Side-chain replacements in an antibody Fv directed at a Bacteroides DUF4248 protein

The site on this DUF4248 domain-containing protein from Bacteroides posed a problem of mixed chemistry. Its helices and loops placed aromatic and aliphatic side chains beside acidic and polar ones, so a binder had to cover nonpolar surface while leaving polar groups with water or a partner. All structures and effects described here were computed by structure prediction, and none was measured.

Target sequence: MEEKFKPKSYSKTELSRKYNPHLCDRSAQRTLMKWIEHNKELSEQLICTGFSKMDRLFTPRQVQLIVSFLGEP

Starting Fv: VH: QVQLQESGPGLVAPSQSLSITCTVSGFSLTIYNVNWVRQPPGKGLEWLGMINGLDFTLYNSALKSRLSISKDNSKSQVFLKMNSLHTDDTARYYCARLKGQEMYYWGQGTTVTVSS VL: DIVLTQSPASLSASVGETVTITCRASGNINGFLAWYQQKQGKSPQLLVYYASNLADGVPSRFSGSGSGTQYSLKINSLQPDDFGSYYCQHYSSIYTFGGGTKLEIK

Co-folded model of the target and the binder:
């Protein structure tokens, strides 16, 4: 039985490692940010939540947006 | 485990409307997206549109005027509706879900024939 | 919208041969390209994501490469199970498939 992904607050590091578990923290974060930036609709909606590249955390709403556009980690 | 299964009418007359249901299991429609893709006989894949966990929808621009995607989260069902059918709309219709950014999980597809 | 042009549209090859299928994008897609395999009567299956990463369970005789507007899928030492159709796909908020390449046994 596979564990379900739970939409909650995650650090950038934590969520990035869920998407890319074989990359180091810096590479995983950089890769997730590239994916977000490439998706114009996701990027626009994240900006509307007050998202900043300098934030260390994603709020539960921001995590919902990311997963809704990019799929499960 | 993630599963998707399409069901549709099989045969539909031209100018009528098509309704196809994608029943999902193993994930919540309030979180994840579902995409629709079709494939005419002997031809390639064509993305139709998507609905995500926050009810945001996007459609293939060439087909947007005829398409509607909706869902019922409590029944774990996603619906594709296409109006004003032509024989060109004869195809196998798939629903699929992303893992990462790619369509990793696919249904088996359902064939819809639009006969003139 | 980005248009993907696959070539060739069809290809005949023998078991053991090496083949290359190409996908050209109408604009820079920065490596956001996937490859799918579809066997007769089956749903598509992901082979390659982000231009060059193999999906889980895909044999290493498959490889993806490319950047910018030019991308390729290479299949070394073809096996009987590799015959079928191959599609490239660009992904962003919308999705675009290439026209497909049918790989047939010679």

Residues were numbered sequentially along each chain, with antibody residues marked heavy or light. Each design was compared with the reference, the best design up to that point, which was initially the starting Fv.

Introduced together, heavy Asn52→Tyr and light Ser93→Thr greatly impaired predicted binding. Heavy Asn52, in CDR-H2, had rested against target Ser68, and light Ser93, in CDR-L3, against target Glu41. The variant could not be placed reliably on the target. A ring may have crowded Ser68, but the two replacements could not be judged separately.

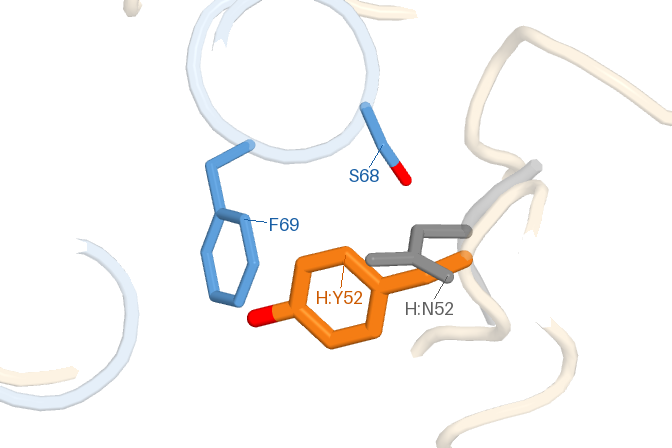
Heavy Asn52→Tyr is shown near target Ser68 and Phe69, with the old side chain gray, the new one orange and target residues blue. These views use one predicted model apiece and draw its polar contacts as dashes; the description keeps to bonds found in a majority of the models.

With heavy Phe56→Tyr, predicted binding was diminished. The CDR-H2 phenylalanine had lain against target Glu41 and Phe69. A hydroxyl could in principle suit the glutamate, but the modelled complex was too uncertain to explain the loss.

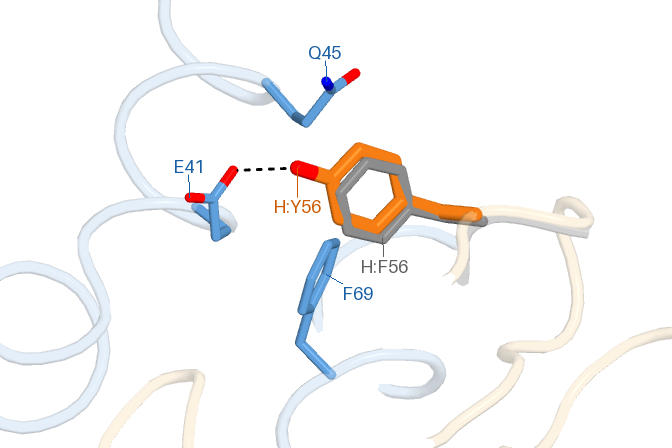
Heavy Phe56→Tyr is shown with target Glu41, Gln45 and Phe69.

Binding under heavy Phe56→Gly and heavy Tyr105→Leu was predicted to be much weaker, and no dependable arrangement emerged. Glycine removed the ring that had covered target Glu41 and Phe69, while leucine removed the CDR-H3 hydroxyl that had hydrogen-bonded to target Glu72. Either loss could have contributed.

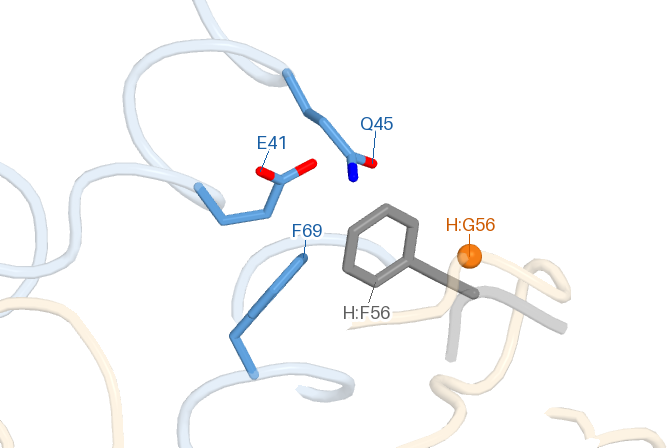
Heavy Phe56→Gly is shown with target Glu41, Gln45 and Phe69.

Swapped into the reference, light Phe32→Tyr sharply reduced predicted binding. This CDR-L1 ring had packed against target Trp35 and His38. The new contacts were unresolved, although a snug aromatic contact might have offered neither room nor a partner for a hydroxyl.

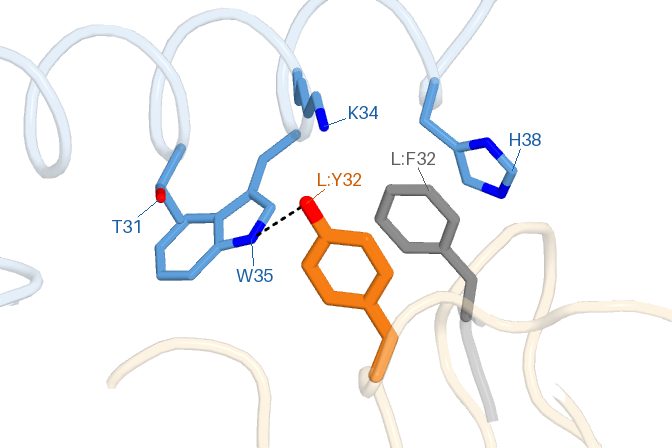
Light Phe32→Tyr is shown with target Thr31, Lys34, Trp35 and His38.

In the design carrying heavy Asn52→Phe and light Ser93→Gln, expected binding fell steeply. Both replacements enlarged compact polar residues, beside target Ser68 and Glu41 respectively. Crowding was plausible at either, but the model did not settle on a binding mode.

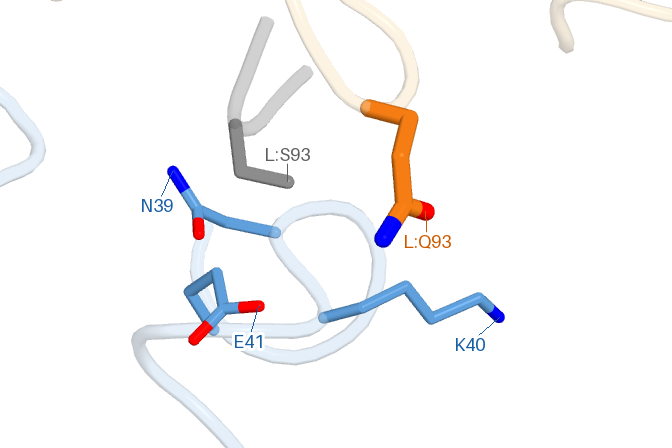
Light Ser93→Gln is shown near target Asn39, Lys40 and Glu41, with the variant laid onto the reference pose.

Predicted binding under light Phe32→Trp was severely impaired, and the complex was poorly defined. Like tyrosine, tryptophan kept aromatic character while adding bulk and a polar group. The two results suggested that the surface at target Trp35 and His38 required a particular ring shape.

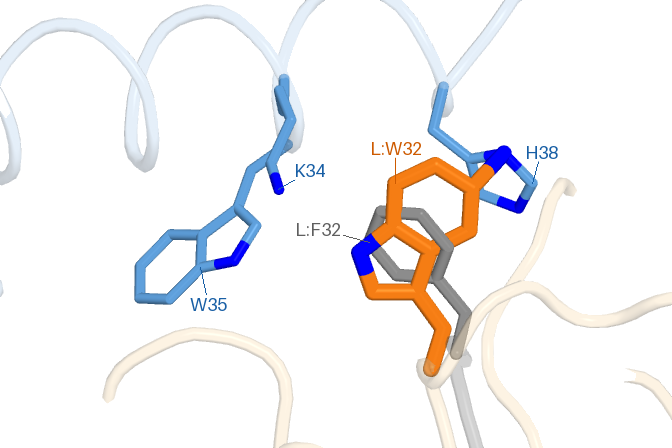
Light Phe32→Trp is shown with target Lys34, Trp35 and His38.

Heavy Asn52→Trp combined with light His90→Leu greatly weakened modelled binding. The first put a still larger ring where asparagine had met target Ser68. The second altered a CDR-L3 residue that only grazed target His38 but might have supported its own loop. No trustworthy structure distinguished these possibilities.

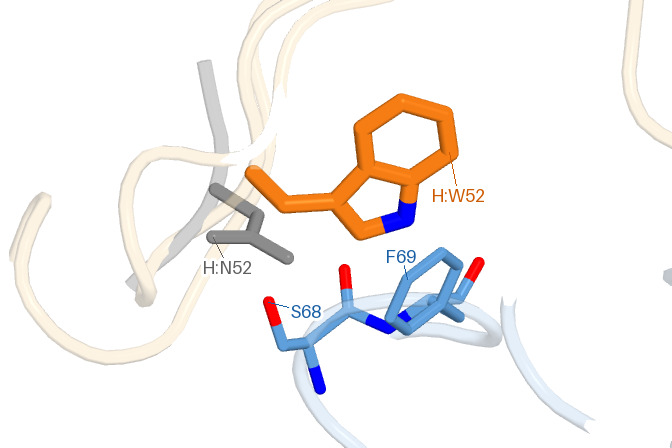
Heavy Asn52→Trp is shown with target Ser68 and Phe69.

With heavy Leu98→Ser and heavy Gly100→Leu, predicted binding was strongly diminished. In CDR-H3, Leu98 had packed against target Leu70, and Gly100 had formed a main-chain hydrogen bond with target Glu72. Serine gave up a nonpolar contact, and leucine may have fitted poorly at position 100, but the placement was uncertain and neither replacement was isolated.

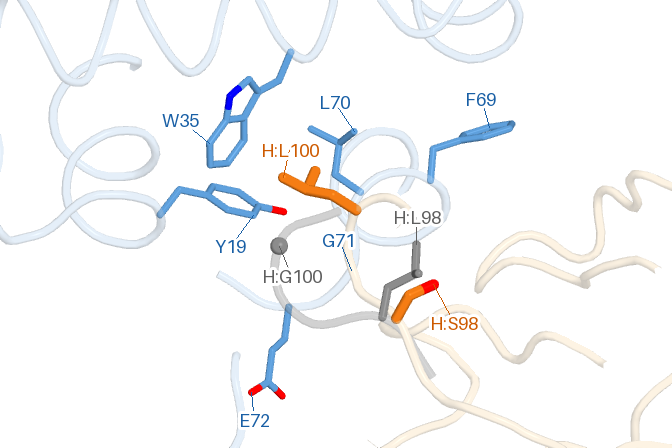
Heavy Gly100→Leu and Leu98→Ser are shown near target Tyr19, Trp35, Leu70 and Glu72, with the variant laid onto the reference pose.

Binding under heavy Gly53→Ala was computed to be far poorer. The glycine had made only marginal contact with target Ser68, and the variant gave no reliable complex, so contacts did not account for the effect. The CDR-H2 turn may have needed a backbone conformation that glycine adopts more easily.

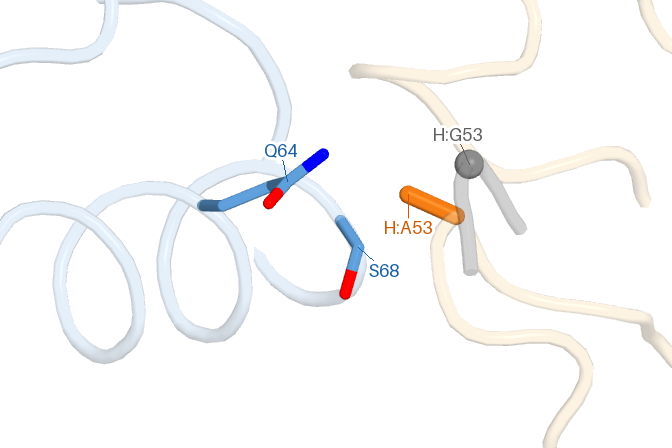
Heavy Gly53→Ala is shown with target Gln64 and Ser68.

Introducing heavy Asn52→Phe with light Phe32→Thr caused a large predicted loss, and the orientation of the Fv was left in doubt. The pair added a ring beside target Ser68 and removed the one against target Trp35 and His38. Every aromatic residue at heavy position 52 had fared badly, though always alongside a second replacement.

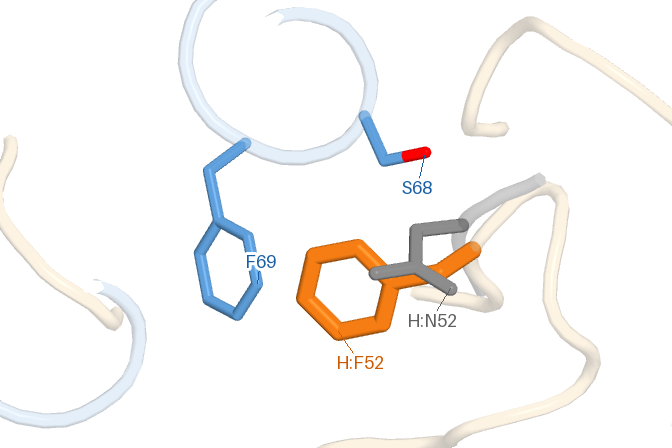
Heavy Asn52→Phe is shown with target Ser68 and Phe69.

With heavy Asn33→Arg, expected binding was greatly diminished. The CDR-H1 asparagine had hydrogen-bonded to the backbone of target Ser68. No credible geometry was obtained for arginine, which was probably too long to reproduce that short-range bond.

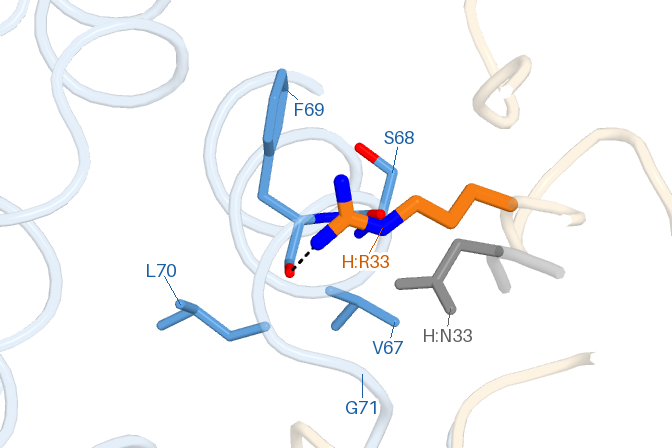
Heavy Asn33→Arg is shown with target residues Val67 through Gly71.

Predicted binding under heavy Tyr32→Asn was greatly improved, and this design became the reference. The CDR-H1 tyrosine had lain against target Val67, Gly71 and Glu72, whereas asparagine both touched and hydrogen-bonded to Glu72. Elsewhere, light Tyr50 gained packing against target Thr31 and Trp35, while heavy Arg97 and Lys99 lost their packing against Glu72. A small amide apparently suited this acidic loop better than a ring and may have let the whole Fv settle differently.

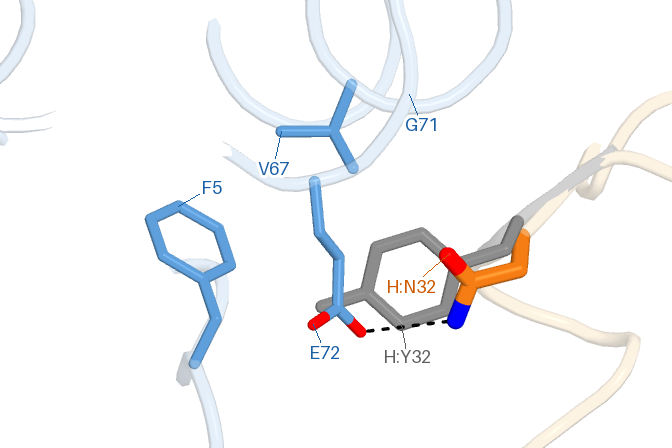
Heavy Tyr32→Asn is shown with target Phe5, Val67, Gly71 and Glu72.

Swapped into the new reference, heavy Phe56→Tyr and heavy Gly100→Arg boosted predicted binding, and both were carried forward. Tyr56 kept the contacts with target Glu41 and Phe69 and added a hydrogen bond to Glu41. Arg100 retained the main-chain bond to target Glu72 and added packing against target Trp35 and Pro73, as a long, flexible side chain can. Light Ser92 also gained a backbone hydrogen bond to target Asn39. Because Tyr56 alone had been unfavorable in the starting Fv, its value might have depended on its companions, and the gain could not be assigned to either replacement.

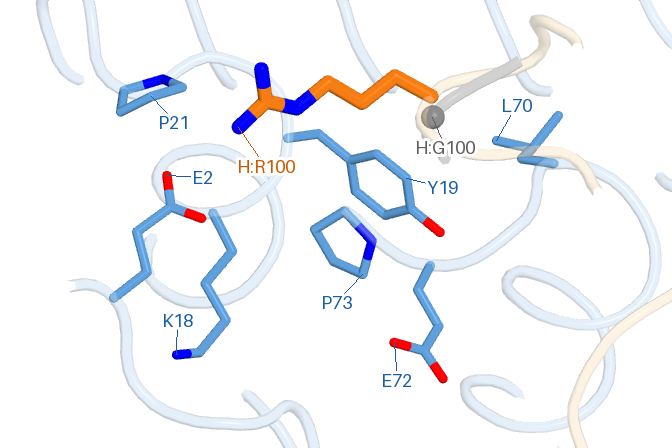
Heavy Gly100→Arg is shown with nearby target residues, including Tyr19, Leu70, Glu72 and Pro73.

With light Tyr91→Asp, predicted binding was essentially preserved, and the reference was retained. This CDR-L3 position hydrogen-bonded to target His38 through the backbone in both designs, which probably explained its tolerance. Heavy Arg100 gained a hydrogen bond to the backbone of target Lys18 and packing against target Tyr19, while light Ser92 lost its contacts with target His38 and Asn39.

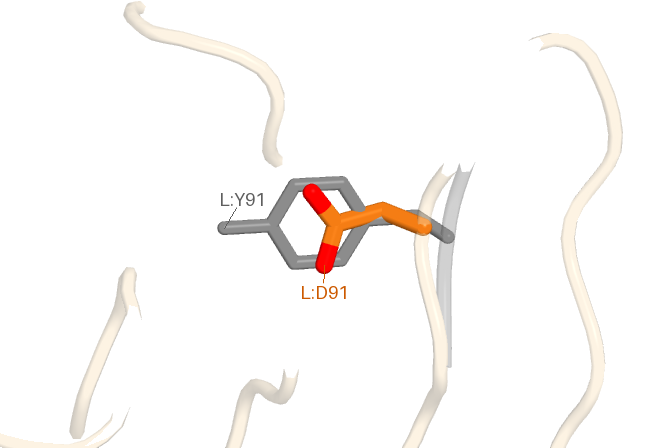
Light Tyr91→Asp is shown with no target residue close enough to be drawn.

Binding under heavy Arg100→Lys was predicted to be about the same, and arginine was kept. Lysine maintained the packing against target Trp35 and Pro73 and the main-chain bond to Glu72, and added contact with target Tyr19 and a main-chain bond to target Leu70. These additions brought no evident gain, suggesting that either long, basic side chain could serve.

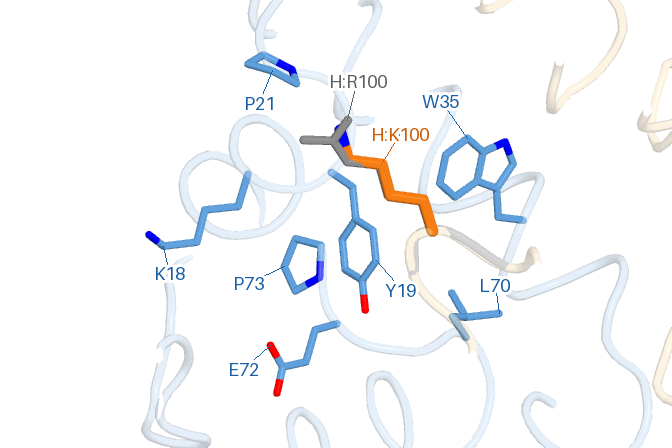
Heavy Arg100→Lys is shown with nearby target residues, including Tyr19, Trp35, Leu70, Glu72 and Pro73.

The best design overall carried heavy Tyr32→Asn, Phe56→Tyr and Gly100→Arg, with the light chain unchanged. Its interface was modelled with confidence, and it was predicted to bind far better than the starting Fv.

Final Fv: VH: QVQLQESGPGLVAPSQSLSITCTVSGFSLTINNVNWVRQPPGKGLEWLGMINGLDYTLYNSALKSRLSISKDNSKSQVFLKMNSLHTDDTARYYCARLKRQEMYYWGQGTTVTVSS VL: DIVLTQSPASLSASVGETVTITCRASGNINGFLAWYQQKQGKSPQLLVYYASNLADGVPSRFSGSGSGTQYSLKINSLQPDDFGSYYCQHYSSIYTFGGGTKLEIK

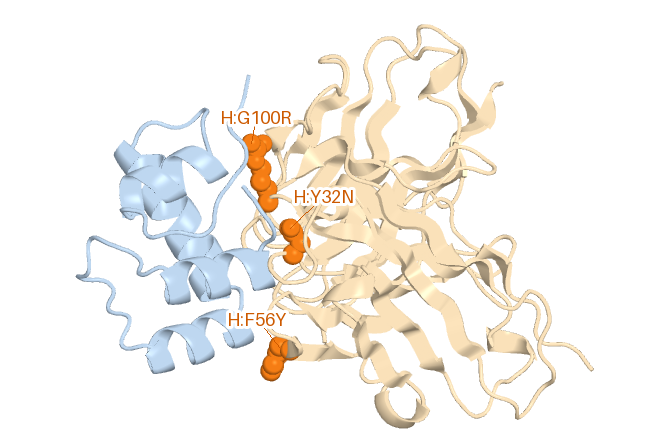
The final complex is shown with the target pale blue, the binder pale orange and the side chains that differ from the start as orange spheres.

The predictions favored polar partners around target Glu72: a small amide at heavy 32, which gave the clearest gain, a salt bridge from heavy Arg97, and a main-chain bond from heavy 100, where arginine or lysine also covered target Trp35 and Pro73. Near target Ser68, they favored retaining asparagine at heavy 33 and 52 and glycine at heavy 53. Nonpolar contact came from heavy Leu54 on target Leu65, heavy Leu98 on target Leu70, light Phe32 on target Trp35 and His38, and light Tyr49 and Tyr50 on Trp35. A ring at heavy 56 covered target Glu41 and Phe69, with tyrosine succeeding only alongside heavy Asn32 and Arg100, while light 91 tolerated aspartate. The predictions disfavored larger residues at heavy 33 and 53, departures from phenylalanine at light 32 and, on the weaker evidence of paired replacements, aromatic bulk at heavy 52 and truncation of heavy 56 or 98.